The target, an HPt (histidine-containing phosphotransfer) domain-containing protein from Alkalimonas, is modelled with this sequence: MTESFESSIHGMPVLDLQVLQSFYGELTEEEITMILQRFYQEAGAYHQRLSQALAMQNVLDIIQMAHKLKSMAAITGAQQYSTLCIQIERRMREDAFDELDHLASYLSLMWQQLEQCIQARTSQKGQA

The starting design is a 64-residue minibinder: MASRAERIIEEIADRLKAEGNEPGVYLYRDLRDFIRSSRDENSSFARLIISYLVKHLERRRRRR

Predicted structure:
């Protein structure tokens, strides 16, 4: 029985910064911002490649990019995005290619939510 | 056989286990996977992560 990927993601944080505490202990707000900005820049490039691979139905590229993004997002605390990448990789490995357009749309939505979360936290005059 | 970065990650995993931080132990695998997959891509995020890991370990050593 296949579980809905939307059900797997529901209730997870968009961004859980306690993950960063697990790796580094206490971080200043400036250090957290630097990590998130660098993640956003680099993961964004992989996100575009994954989106293109989904559009082209290039299964090997989908697996490769989803696996990379899963790891990057997990260690940054982006749990919703990471879990979606896990589901995408799993479906490709199981030859479950139905709903690729839906997966691509949901990936774009989850990335947009993550982007907004990072931007809200890192864009500030006079905020710590 | 393990790279310098992988040795640093193993040390952090040992600390997380000693602290009873189960979610942190699972995340160790993701960190290791990311670092391994990034060796040939000159990833700036990987370098940043490693630099913070090294700083964290150095802070712990200097407290003694």
């Amino acid at each position: 029985m296949t579980e809905s990927f939307e059900s797997s993601i529901h209730g997870m944080p968009v961004l859980d910064l306690q993950v960063l505490q697990s790796f580094y202990g206490e971080l200043t707000e400036e250090e957290i911002t630097m990590i998130l900005q660098r993640f956003y820049q680099e993961a964004g490039a992989y996100h575009q490649r994954l989106s293109q691979a989904l559009a082209m139905q290039n299964v090997l590229d989908i697996i490769q990019m989803a696996h990379k993004l899963k790891s990057m997002a997990a260690i940054t605390g982006a749990q919703q995005y990471s879990t979606l990448c896990i589901q995408i990789e799993r479906r490709m490995r199981e030859d479950a290619f139905d709903e690729l357009d839906h997966l691509a749309s949901y990936l774009s939505l989850m990335w947009q939510q993550l982007e907004q979360c990072i931007q809200a936290r890192t864009s500030q005059k006079g905020q710590a | 056989m393990a790279s310098r970065a992988e040795r640093i990650i193993e040390e952090i995993a040992d600390r997380l286990k000693a602290e009873g931080n189960e979610p942190g132990v699972y995340l160790y695998r993701d960190l290791r996977d990311f670092i391994r997959s990034s060796r040939d891509e000159n990833s700036s995020f990987a370098r940043l992560i490693i630099s913070y890991l090294v700083k964290h370990l150095e802070r712990r050593r200097r407290r003694r």

The site is a mostly helical surface where the target's Phe23, Tyr24, Ile35, Met72 and Ile75 offer nonpolar packing, flanked by its charged Glu31, Glu42, Lys68 and Lys70. The binder meets it with helices 2 and 3 and the loop between them. All structures and changes in binding described here are predicted, not measured.

## Mutant 1: positions 27 and 52

The mutant with phenylalanine in place of Leu27 and leucine in place of Tyr52, set against the starting design, is a stronger predicted binder. On helix 2, Phe27 keeps contact with target Phe23 and reaches Tyr24 and Ile75, a patch that plausibly suits a broad ring. On helix 3, the smaller Leu52 retains target Glu31 and Ile35 but gives up Tyr24 and Leu27. Their separate effects are unknown, and both enter the current lead.

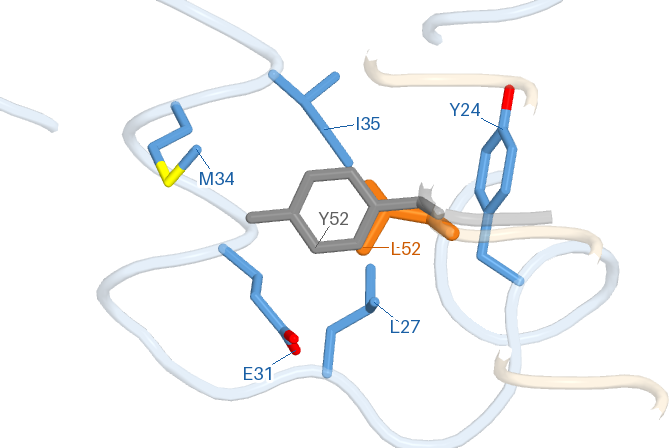
Leucine in place of Tyr52, with the old side chain gray, the new one orange and target residues, including Tyr24, Glu31 and Ile35, blue. Dashes in these pictures mark polar contacts in a single prediction; the text goes by what most predictions agree on, which may be fewer bonds.

## Mutant 2: positions 16 and 55

With tyrosine in place of Leu16 and arginine in place of Lys55, the binder's hold is predicted to tighten. Arg55, on helix 3, preserves the salt bridge to target Glu31 and adds a hydrogen bond to the Glu26 backbone, as its branched guanidinium group allows. Tyr16, on helix 1, only grazes target Phe23, so arginine seems the likelier contributor. Both are kept.

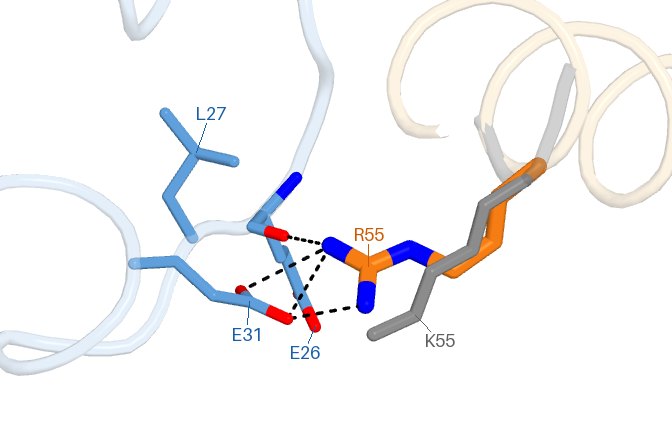
Arginine in place of Lys55, with target Glu26, Leu27 and Glu31.

## Mutant 3: positions 43, 53 and 55

With asparagine in place of Ser43, methionine in place of Leu53 and tyrosine in place of Arg55, the binder is expected to prove far inferior to the current lead. In the loop, Asn43 rests against target Glu42 without serine's hydrogen bond. Met53 scarcely reaches target Tyr24, and the uncharged Tyr55 loses both of arginine's polar links. Any of these losses could matter, and the mutant is dropped.

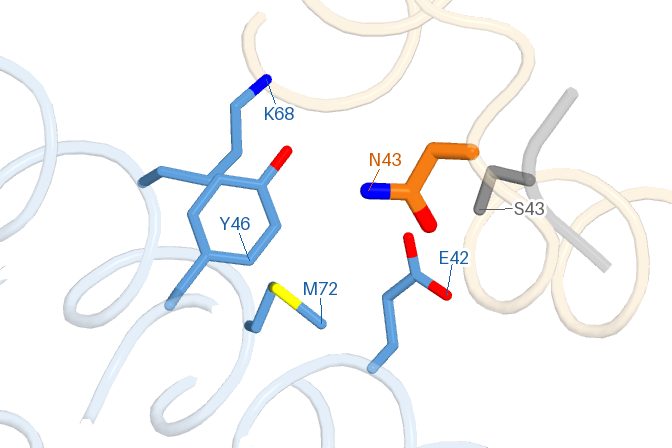
Asparagine in place of Ser43, with target Glu42, Tyr46, Lys68 and Met72.

## Mutant 4: positions 41, 44 and 49

In the mutant with lysine in place of Glu41, alanine in place of Ser44 and threonine in place of Ile49, predicted recognition is far poorer. Reversing the loop's charge removes a salt bridge to target Lys68 and a hydrogen bond to Tyr46, a likely cost. Thr49 brings a hydroxyl to the patch around target Tyr24 and Ile75, and binder Phe27 loses contact with both. Ala44 lies against target Arg38. None is kept.

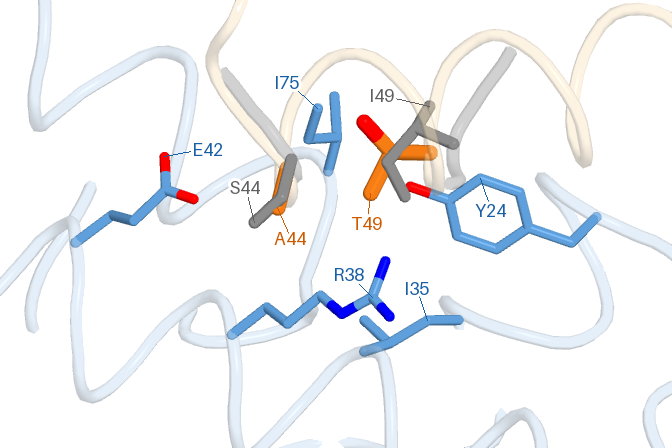
Threonine in place of Ile49 and alanine in place of Ser44, with target Tyr24, Arg38, Glu42 and Ile75.

## Mutant 5: positions 34 and 56

The mutant with histidine in place of Phe34 and phenylalanine in place of His56 loses much predicted affinity. His34 hydrogen-bonds to target Lys68, but binder Glu41 loses its salt bridge there, and a polar ring may suit target Met72 and Ile75 less well. Phe56 adds contact with target Phe23, yet the pair is discarded.

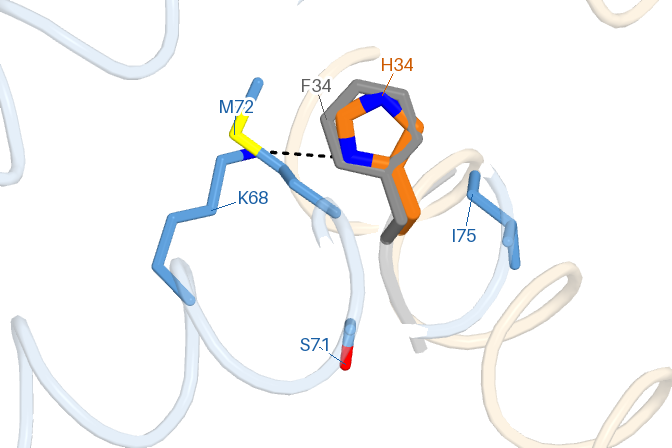
Histidine in place of Phe34, with target Lys68, Met72 and Ile75.

## Mutant 6: positions 43 and 49

The mutant with isoleucine in place of Ser43 and glycine in place of Ile49, set against the current lead, is a far weaker predicted binder. It cannot be placed reliably on the target, so its contacts are unknown. Isoleucine lacks the hydroxyl that bonds to target Glu42, while glycine removes the side chain that meets target Tyr24 and may destabilize helix 3. Neither is retained.

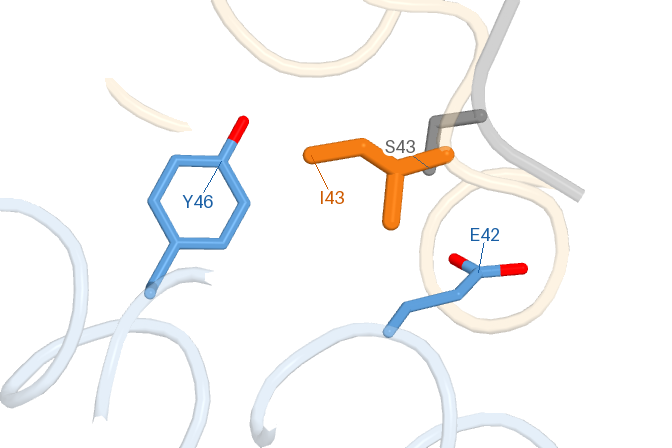
Isoleucine in place of Ser43, with target Glu42 and Tyr46.

## Mutant 7: positions 41 and 55

Given aspartate in place of Glu41 and asparagine in place of Arg55, the binder's hold is predicted to loosen. Asp41 still reaches target Tyr46 and Lys68, whereas the short, neutral Asn55 loses target Glu26 and Glu31. Position 55 is therefore the likelier cause, and the current lead stands.

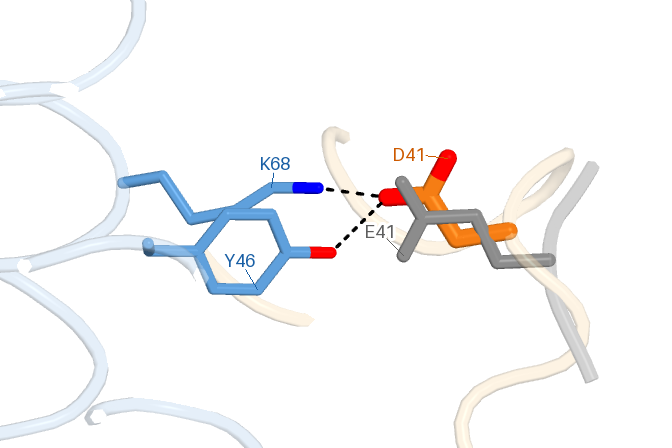
Aspartate in place of Glu41, with target Tyr46 and Lys68.

## Mutant 8: positions 34, 44 and 53

With tryptophan in place of Phe34, histidine in place of Ser44 and isoleucine in place of Leu53, the binder is expected to prove far inferior. Trp34 keeps target Met72 and Ile75, but neither it nor binder Ser37 now packs against target Lys68, suggesting that the larger ring shifts helix 2. His44 lies against target Arg38, and Ile53 still meets target Tyr24. All are dropped.

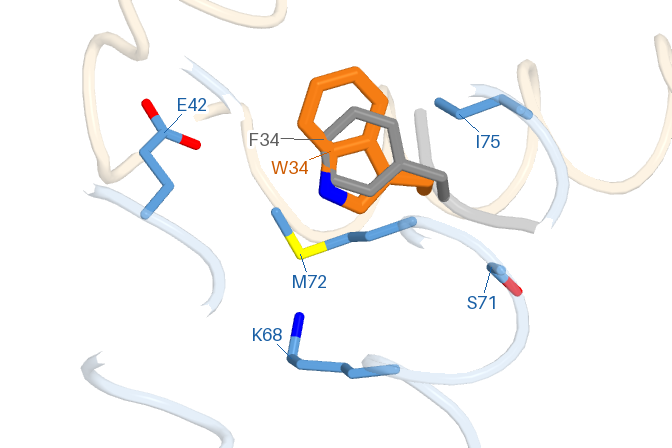
Tryptophan in place of Phe34, with target Lys68, Met72 and Ile75.

## Mutant 9: positions 30, 34 and 59

With glycine in place of Asp30, arginine in place of Phe34 and isoleucine in place of Arg59, predicted recognition is far poorer. No dependable bound arrangement emerges. Glycine cannot form aspartate's salt bridge to target Lys70, and Arg34 would bring positive charge to a nonpolar patch beside target Lys68. Arg59 has only a faint contact to lose. The current lead is unchanged.

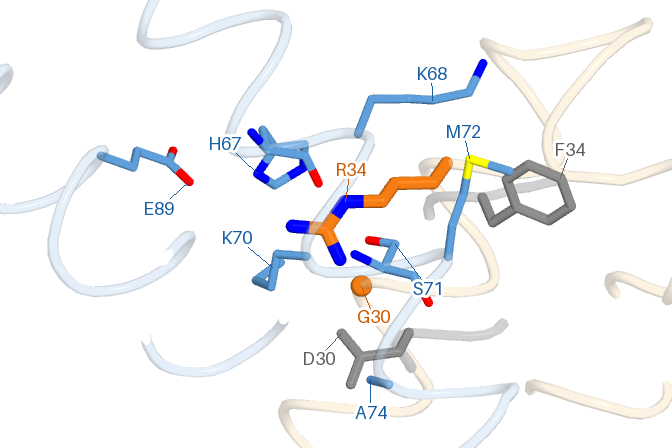
Arginine in place of Phe34 and glycine in place of Asp30, overlaid on the earlier design's pose, with target Lys68, Lys70 and Met72.

## Mutant 10: positions 48, 55 and 59

The mutant with threonine in place of Leu48, phenylalanine in place of Arg55 and histidine in place of Arg59 loses much predicted affinity. Thr48 hydrogen-bonds to target Arg38 but gives up packing against it and Ile35. Neither Phe55 nor His59 engages the target steadily. Helix 3 probably suffers from losing both nonpolar and charged contacts, and the mutant is set aside.

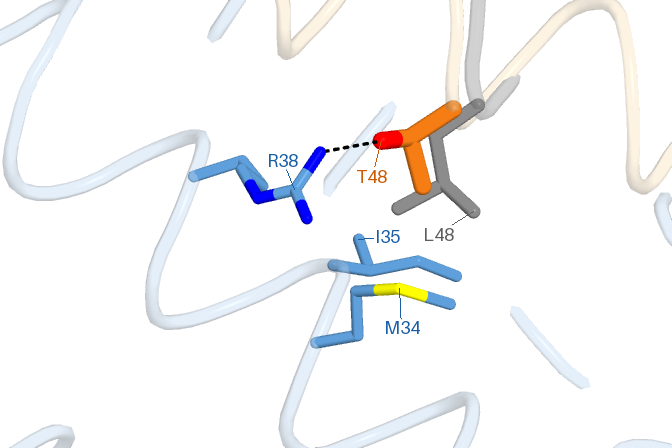
Threonine in place of Leu48, with target Met34, Ile35 and Arg38.

## Mutant 11: positions 13, 28 and 44

The mutant with isoleucine in place of Ala13, histidine in place of Tyr28 and leucine in place of Ser44, set against the current lead, is a stronger predicted binder. His28 stays against target Phe23 and adds a hydrogen bond to Tyr24. Leu44 adds packing against target Arg38, whose long aliphatic stem can suit a nonpolar neighbour. Ile13 has no stable target contact, so any effect is presumably indirect. All three carry forward.

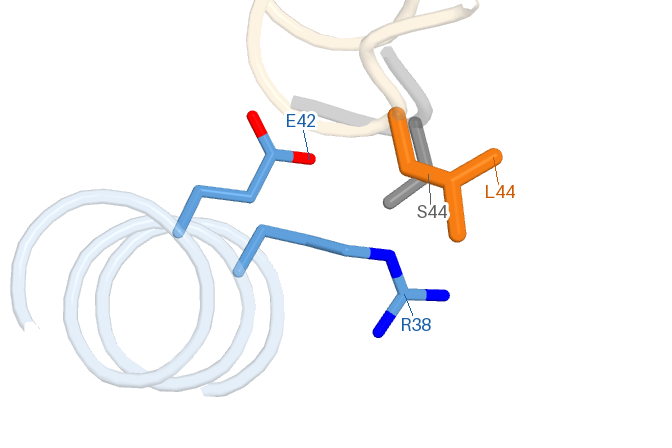
Leucine in place of Ser44, with target Arg38 and Glu42.

## Mutant 12: positions 31 and 34

With alanine in place of Leu31 and tyrosine in place of Phe34, the binder's hold is predicted to tighten. Tyr34 preserves the ring's packing against target Lys68, Met72 and Ile75 and adds a hydrogen bond to Glu42. Ala31 largely withdraws from target Ile75, perhaps leaving room for nearby rings. Both join the current lead.

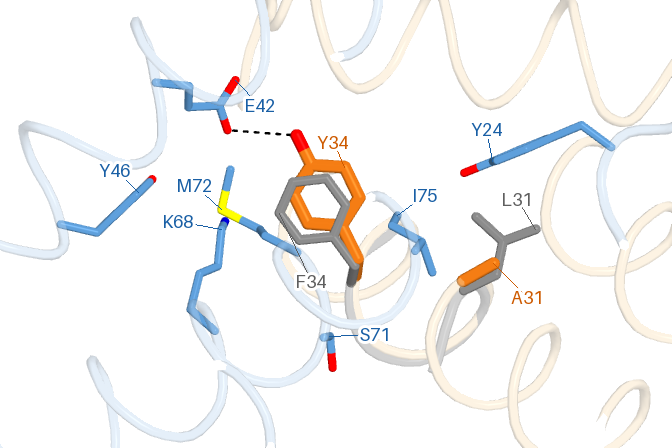
Tyrosine in place of Phe34 and alanine in place of Leu31, with target Glu42, Lys68, Met72 and Ile75.

## Mutant 13: positions 21, 23 and 30

With aspartate in place of Asn21, leucine in place of Pro23 and lysine in place of Asp30, the binder is expected to prove inferior. Lys30 turns a salt bridge with target Lys70 into a pairing of like charges. Asp21 and Leu23 both have less contact with target Phe23, whose backbone also loses hydrogen bonds from binder His28 and His56. Either region could be responsible, and nothing is kept.

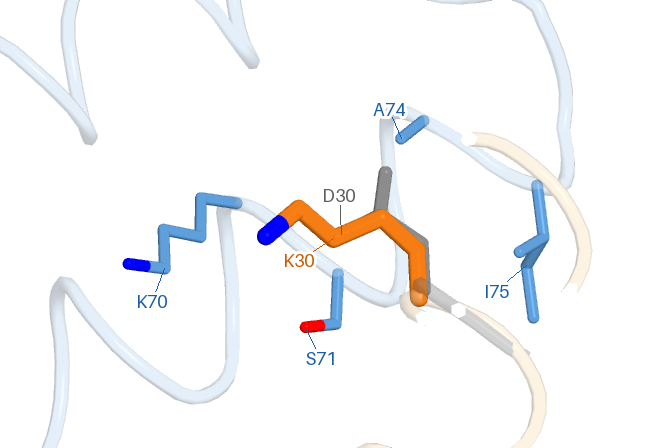
Lysine in place of Asp30, with target Lys70, Ser71 and Ala74.

## Mutant 14: positions 31 and 34

With valine in place of both Ala31 and Tyr34, predicted recognition is poorer. Val31 regains packing against target Ile75. Val34 still touches target Met72 and Ile75 but reaches neither Glu42 nor Lys68, suggesting that a small nonpolar group cannot do the ring's job. The current lead stays.

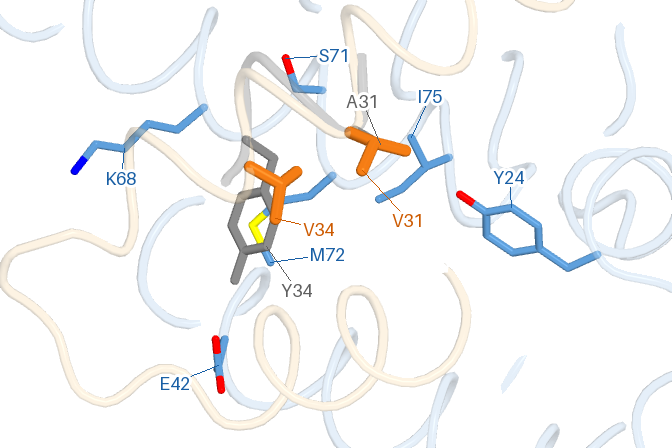
Valine in place of both Tyr34 and Ala31, with target Glu42, Lys68, Met72 and Ile75.

## Mutant 15: positions 49 and 53

The mutant with valine in place of Ile49 and isoleucine in place of Leu53 roughly keeps its predicted affinity. Val49 loses target Tyr24 but retains Ile75, while Ile53 covers target Tyr24 as leucine does. This patch appears to tolerate modest changes among branched nonpolar side chains, though neither replacement is adopted.

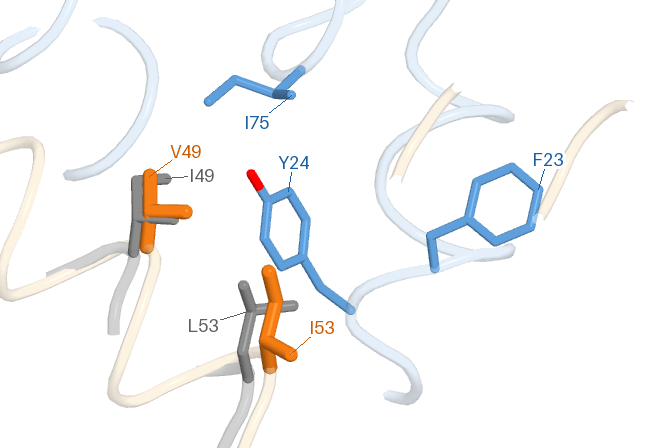
Valine in place of Ile49 and isoleucine in place of Leu53, with target Phe23, Tyr24 and Ile75.

## Mutant 16: positions 30 and 37

The mutant with lysine in place of Asp30 and glutamine in place of Ser37, set against the current lead, is predicted to be about equivalent. Lys30 again forfeits the salt bridge to target Lys70, and binder Tyr34 loses its bond to target Glu42. The longer Gln37 reaches target His67, which may compensate. Alternatively, the charge at position 30 may matter little, with mutant 13 suffering mainly around target Phe23. Neither replacement is kept.

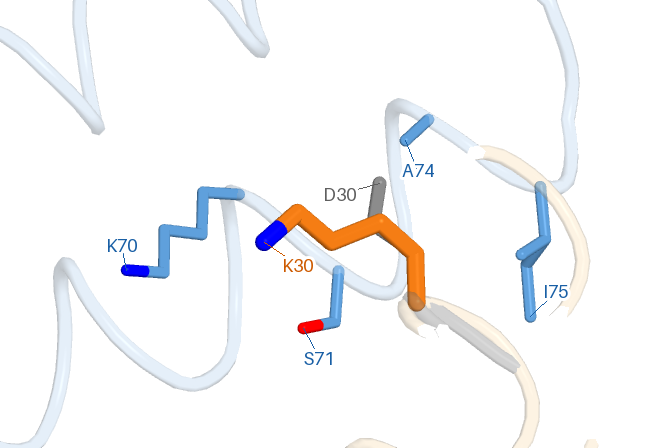
Lysine in place of Asp30, with target Lys70, Ser71, Ala74 and Ile75.

## What the target wants

The best design is mutant 12, predicted to bind far better than the start. It carries Ile13, Tyr16, Phe27, His28, Ala31, Tyr34, Leu44, Leu52 and Arg55: MASRAERIIEEIIDRYKAEGNEPGVYFHRDARDYIRSSRDENSLFARLIISLLVRHLERRRRRR

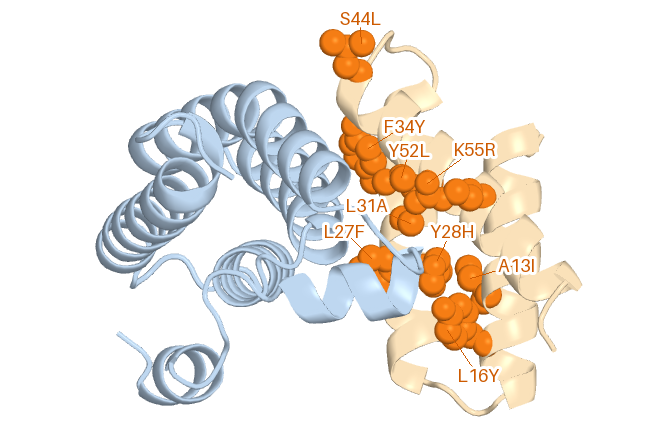
The final complex, with the target pale blue, the binder pale orange and side chains that differ from the start as orange spheres.

The predictions favor a nonpolar centre, although no replacement is tested alone. On helix 2, they favor phenylalanine at 27 against target Phe23, Tyr24 and Ile75, and tyrosine or phenylalanine at 34 against target Lys68 and Met72. On helix 3, Phe45 and aliphatic side chains at 44, 48, 49, 52 and 53 cover the surface around target Tyr24, Ile35 and Arg38.

At the edges, they favor matched polar partners: an acid at 41 for target Lys68 and Tyr46, serine at 43 for target Glu42, and arginine at 55 for target Glu31 and the Glu26 backbone. Histidines at 28 and 56 bond to the backbone of target Phe23. The predictions disfavor combinations that put histidine, tryptophan, arginine or valine at binder position 34, reverse the charge at 41, remove it at 55, or introduce threonine at 48 or threonine or glycine at 49.